Interviewer: How does a nanobody hold on to a mostly helical surface where greasy side chains lie among polar groups and positively charged arginines? The target is a DUF3077 domain-containing protein from an unclassified Pseudomonas.

Target sequence: MKKLVPDPPPTSIPQPEIPGFSLINPPSTEQCEALVHALTLTVQQTYSVLLDSDPGPQRDAMAINIRLLSRMVSALADHSDLPI

Starting nanobody: QVQLQESGGGLVQAGGSLRLSCKASGIVSSIFLMTWYRQAPGKERELVALIDHNGFAGTVDSVKGRFTISRDNVQNTVYLEMNNLKPEDTAVYYCNADTFKDDPPYWGQGTQVTVSS

Designer: It has to cover the nonpolar patches while leaving the polar groups with partners. Numbering sequentially along each chain, the nanobody's L33, L50 and F56 start out against target Y47, and its L47, L50 and V60 against target L51. In CDR3, D98 and D102 form salt bridges with target R67 and R71. Nothing here is measured in a lab: the structures are computed, and each effect is judged from a model's rating of the interface.

Interviewer: The first step is D98→Y, in the nanobody's CDR3. What happens?

Designer: It is predicted to be tolerated, with no real change. The salt bridge to target R67 gives way to tyrosine packing against that arginine, and D102 adds a backbone hydrogen bond to target R71. Aromatic rings can lie well against arginine, so the trade may be roughly even. D98 stays.

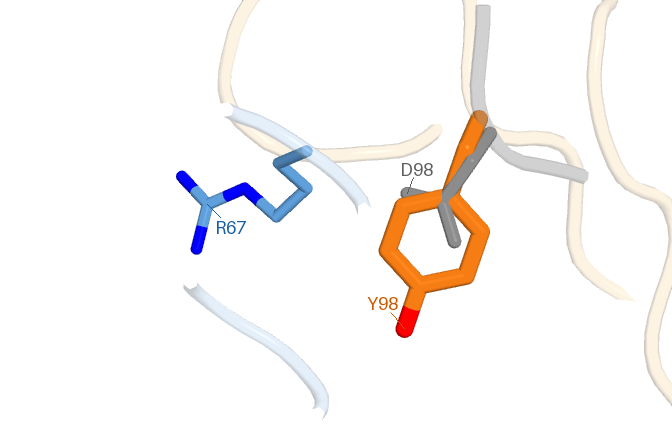
D98→Y beside target R67, with the old side chain gray, the new one orange and target residues blue. In every panel, a dashed line is a polar contact in that particular model; the text goes by what most predictions agree on, which may be fewer bonds.

Interviewer: What about T59→G/T99→S, in CDR2 and CDR3?

Designer: The pair scores above the start and becomes the best design so far. Position 59 only grazes target L51 before and after, while position 99 loses its faint touch on target R71. F100 gains a backbone hydrogen bond to that arginine. Smaller residues may let the backbone settle, though neither substitution can be credited alone.

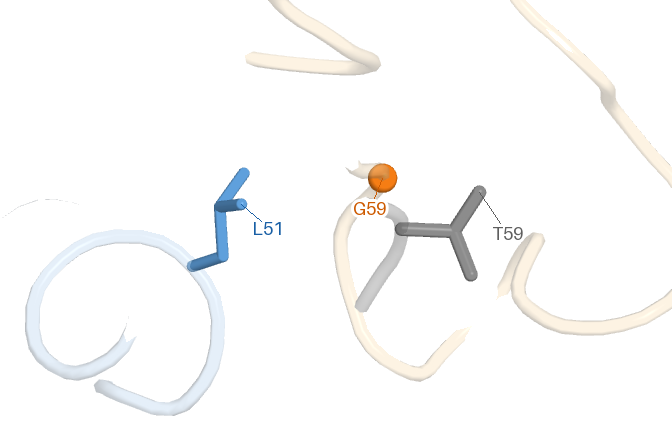
T59→G next to target L51.

Interviewer: And G58→E/G59→L, both in CDR2?

Designer: The predicted effect is strongly negative, so both glycines stay. Each only brushes target L51, and with the replacements the model finds no convincing way to dock the nanobody. There may be too little room for side chains, or the backbone may need glycine's freedom.

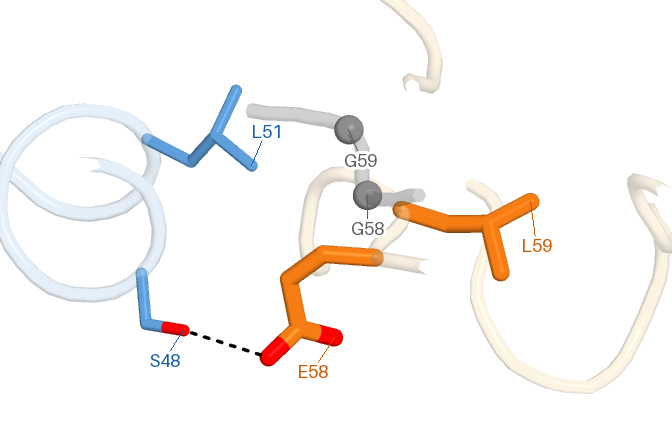
G58→E/G59→L near target S48 and L51.

Interviewer: How does N54→Q fare in CDR2?

Designer: It is expected to help, and it is carried forward. The asparagine hardly reaches target T40 and I84, whereas glutamine, one carbon longer, hydrogen bonds to target Q44. The nanobody's D52 also switches its hydrogen bond from target Y47 to Q44. D102 picks up a salt bridge with target R71, although F100 loses its backbone bond there. The extra reach plausibly completes a small polar network.

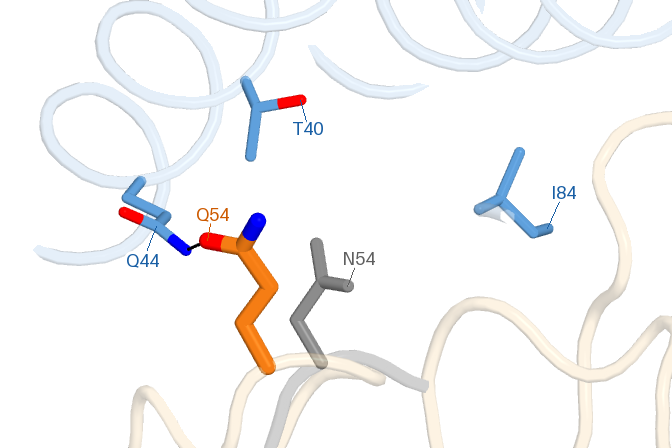
N54→Q with target T40, Q44 and I84.

Interviewer: What does D52→V do in the same loop?

Designer: It is predicted to be very damaging and is discarded. The aspartate hydrogen bonds to target Q44 and rests against target Y47, while the valine variant has no reliable placement. Valine cannot make that side-chain bond, which suggests that nonpolar contact alone is insufficient here.

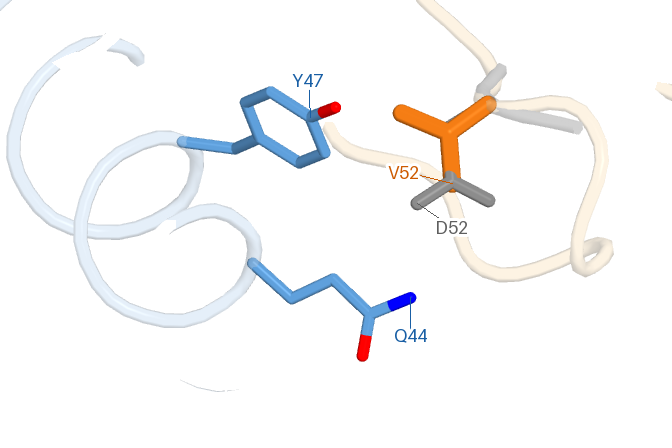
D52→V laid onto the earlier pose, beside target Q44 and Y47.

Interviewer: Next comes L50→W/P105→L, in CDR2 and CDR3.

Designer: That scores far below the best design so far, and neither is kept. L50 nestles against target Y47 and L51, and P105 just skims target R67. The variant yields no trustworthy complex. Tryptophan may crowd the leucine's space, but losing proline's rigidity could also matter.

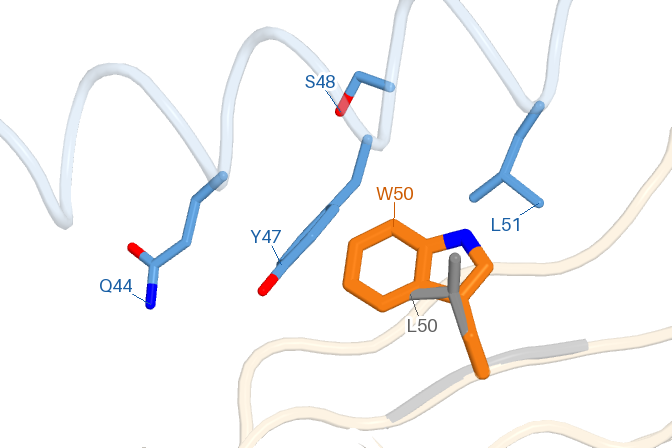
L50→W laid onto the earlier pose, among target Q44, Y47, S48 and L51.

Interviewer: What is the effect of S30→G/I31→V in CDR1?

Designer: The predicted effect is positive, and both join the best design so far. Neither old residue has a lasting target contact. Now V31 packs against target S70, V73 and I84, G30 lightly touches I84, and F100 regains its backbone bond to target R71. F32 gives up target S70 and V73, and K101 loses a salt bridge to target D78. The trimmed loop seems to seat valine on a largely nonpolar patch, though the two contributions cannot be separated.

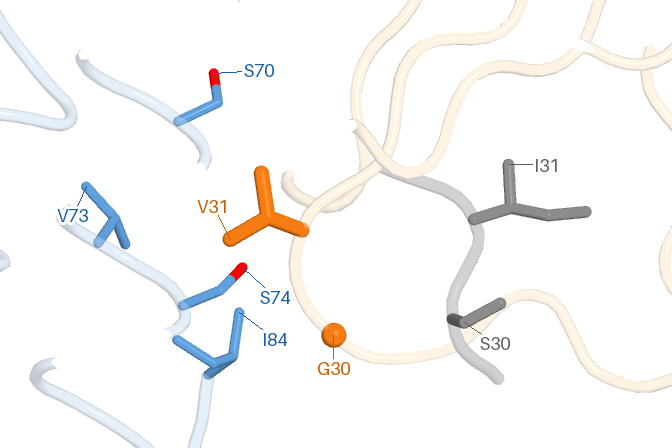
S30→G/I31→V with target S70, V73, S74 and I84, the old binder laid onto the new pose.

Interviewer: And G30→F/F56→H, across CDR1 and CDR2?

Designer: They are expected to hurt badly, so both are dropped. F30 packs on target S74, A77 and I84, with backbone bonds to S74 and D78. H56 replaces phenylalanine's packing on target Q44 and Y47 with hydrogen bonds to them. But the nanobody shifts: F32 finds new contacts, while V31 leaves target V73 and I84, and L47 leaves target L51. The new contacts apparently fail to repay the displaced ones.

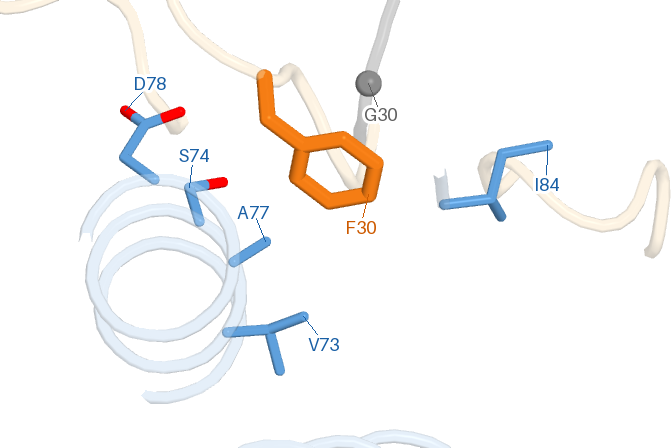
G30→F among target V73, S74, A77, D78 and I84.

Interviewer: How about F100→L/K101→Q in CDR3?

Designer: This step lands far below the best design so far and is not retained. F100 lies against target I66, R67 and S70, whereas leucine sits at S70, R71 and S74, keeping the backbone bond to R71. Q101 loses the lysine's backbone bond to that arginine. As the pose moves, V31 comes off target V73 and I84, and H53 off I84. The ring may hold the nanobody in register, but the lysine's loss could contribute too.

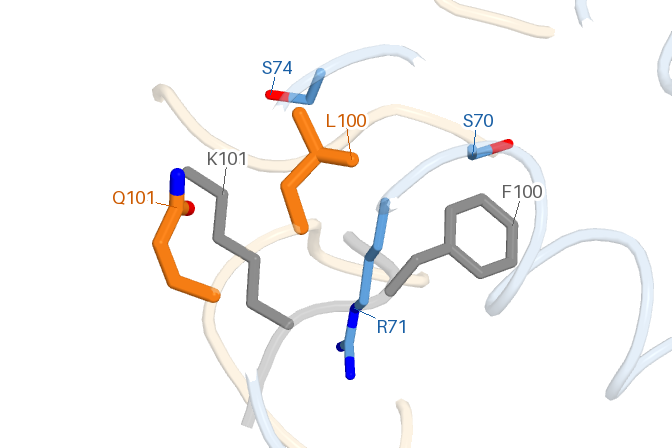
F100→L/K101→Q with target S70, R71 and S74, the old binder laid onto the new pose.

Interviewer: What if the step is G58→M/K101→Q, in CDR2 and CDR3?

Designer: The prediction is strongly negative, and the pair is set aside. The nanobody docks differently, with M58 against target F21, S22, L23 and M72, in place of glycine's light touch on target L51. Q101 again has no steady partner. Methionine may not fit the original arrangement, though neither substitution is tested alone.

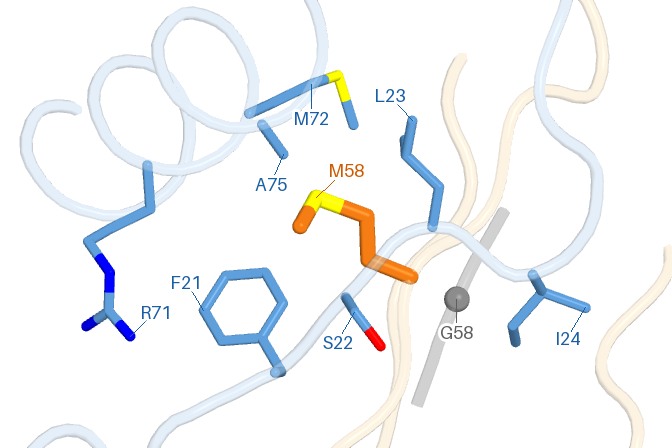
G58→M near target F21, S22, L23 and M72, the old binder laid onto the new pose.

Interviewer: Then F56→Q/F100→D, again in CDR2 and CDR3?

Designer: Together they are predicted to be severely damaging, and no dependable pose emerges. They remove one ring from target Q44 and Y47 and another from target I66, R67 and S70. An aspartate near arginines might look attractive, but polar side chains probably cannot replace that much packing. Both phenylalanines remain.

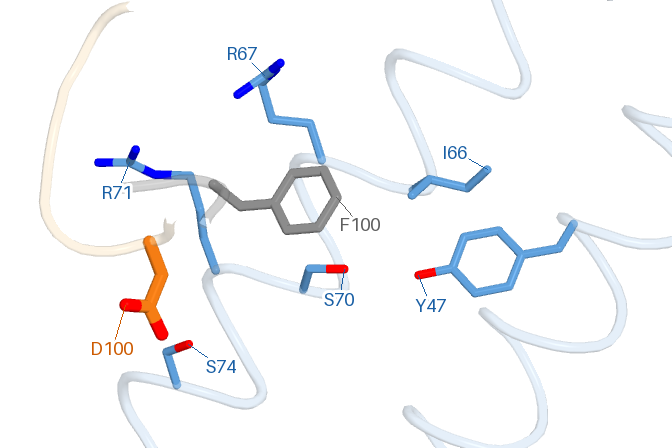
F100→D laid onto the earlier pose, near target I66, R67, S70 and R71.

Interviewer: What does F100→W do by itself?

Designer: It scores below the best design so far and is not adopted. Tryptophan keeps the backbone bond to target R71 but leaves I66 and R67, covering S70, V73, S74 and I84. The pose shifts, with V31 losing target V73 and I84, and H53 losing I84. The larger ring appears to take over its neighbours' patch while vacating its own.

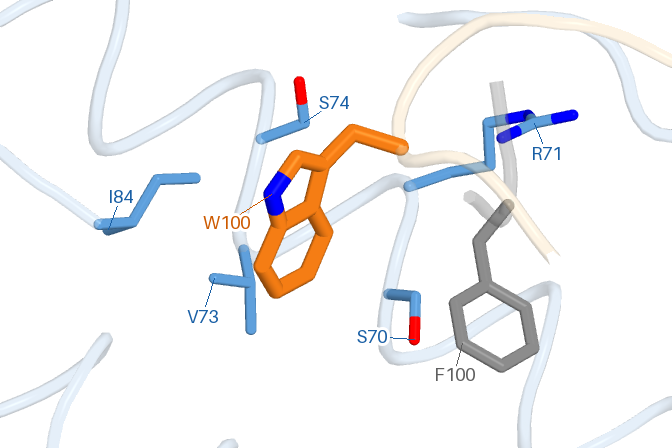
F100→W with target S70, R71, V73, S74 and I84, the old binder laid onto the new pose.

Interviewer: And the combination V31→I/F100→W?

Designer: That is also expected to hurt, so V31 and F100 stay. Tryptophan occupies the same patch in a shifted pose, and I31 keeps none of valine's contacts. F32 reaches target I66 and S70, but K101 and D102 lose their links to target R71. Restoring isoleucine does not seem to make up for the larger ring.

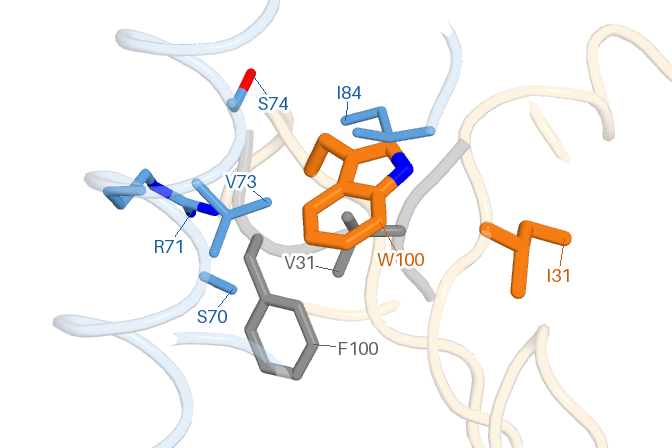
V31→I/F100→W with target S70, R71, V73, S74 and I84, the old binder laid onto the new pose.

Interviewer: What comes of L50→F/F56→R in CDR2?

Designer: The pair scores far below the best design so far, which stands. Both original residues pack on target Y47, and the variant cannot be placed with confidence. Extra bulk at 50 or a charge at 56 could disrupt that shared packing.

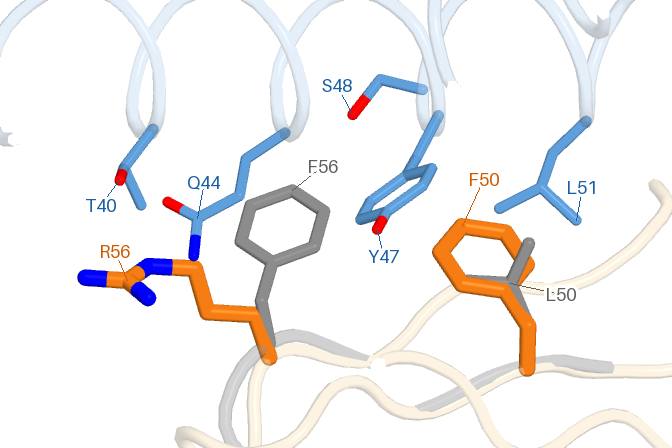
L50→F/F56→R laid onto the earlier pose, around target Q44, Y47 and L51.

Interviewer: How does F56→L/F100→Y compare?

Designer: Its predicted effect is heavily negative, with no credible docking, and it is left behind. Leucine removes the flat ring that meets target Q44 and Y47, while tyrosine adds a hydroxyl to the ring beside target I66, R67 and S70. Both changes look mild, and the contacts cannot tell us which matters.

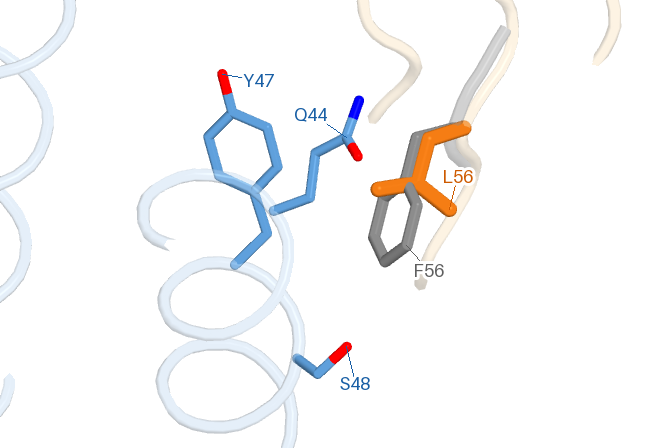
F56→L laid onto the earlier pose, beside target Q44, Y47 and S48.

Interviewer: And D52→W/D102→W, in CDR2 and CDR3?

Designer: They are expected to hurt greatly and are not kept. The nanobody's D52 bonds to target Q44 and its D102 pairs with target R71, whereas the variant has no convincing pose. Bulky, uncharged rings probably suit these polar roles poorly.

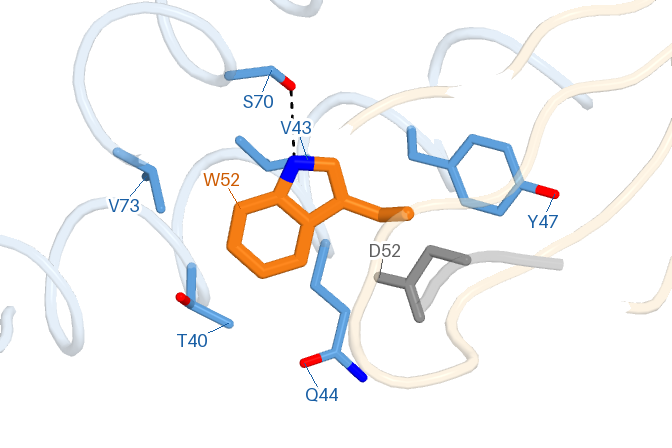
D52→W near target T40, Q44 and Y47.

Interviewer: Which design comes out best overall?

Designer: The one carrying S30→G/I31→V/N54→Q/T59→G/T99→S. It scores far above the start, although its predicted interface is only moderately confident.

Final nanobody: QVQLQESGGGLVQAGGSLRLSCKASGIVSGVFLMTWYRQAPGKERELVALIDHQGFAGGVDSVKGRFTISRDNVQNTVYLEMNNLKPEDTAVYYCNADSFKDDPPYWGQGTQVTVSS

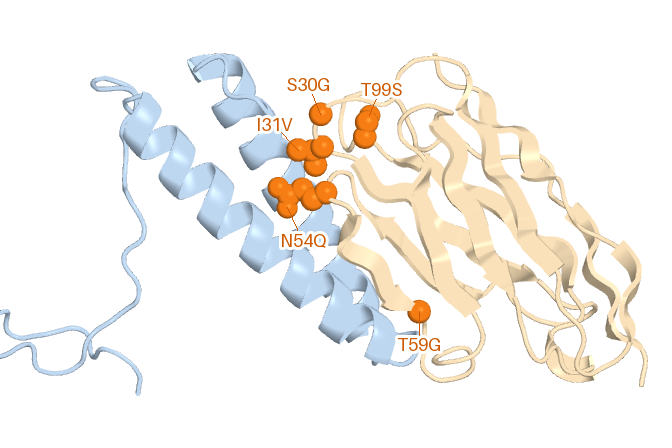
The whole final complex, with the target pale blue, the binder pale orange and side chains that differ from the start as orange spheres.

Interviewer: So what does this target want from a binder?

Designer: The predictions favor closely fitted nonpolar side chains with polar partners alongside. The nanobody's L33, L50 and F56 cover target Y47, and its L47, L50 and V60 cover target L51. Phenylalanine at 100 suits target I66, R67 and S70, while a compact valine at 31, beside glycine at 30, suits target V73 and I84.

For polar contacts, they favor aspartate at 52 and glutamine at 54, both bonding to target Q44. D98 and D102 pair with target R67 and R71, though tyrosine is tolerated at 98, and K101 adds a backbone bond to R71.

They disfavor valine at 52 and tryptophan at 100, each tested alone. Paired substitutions also argue, less directly, against enlarging positions 30, 50, 58 and 59 or replacing F56 or K101. Here the favored designs come from small adjustments in side-chain size, and new contacts are best avoided when they push established ones out of place.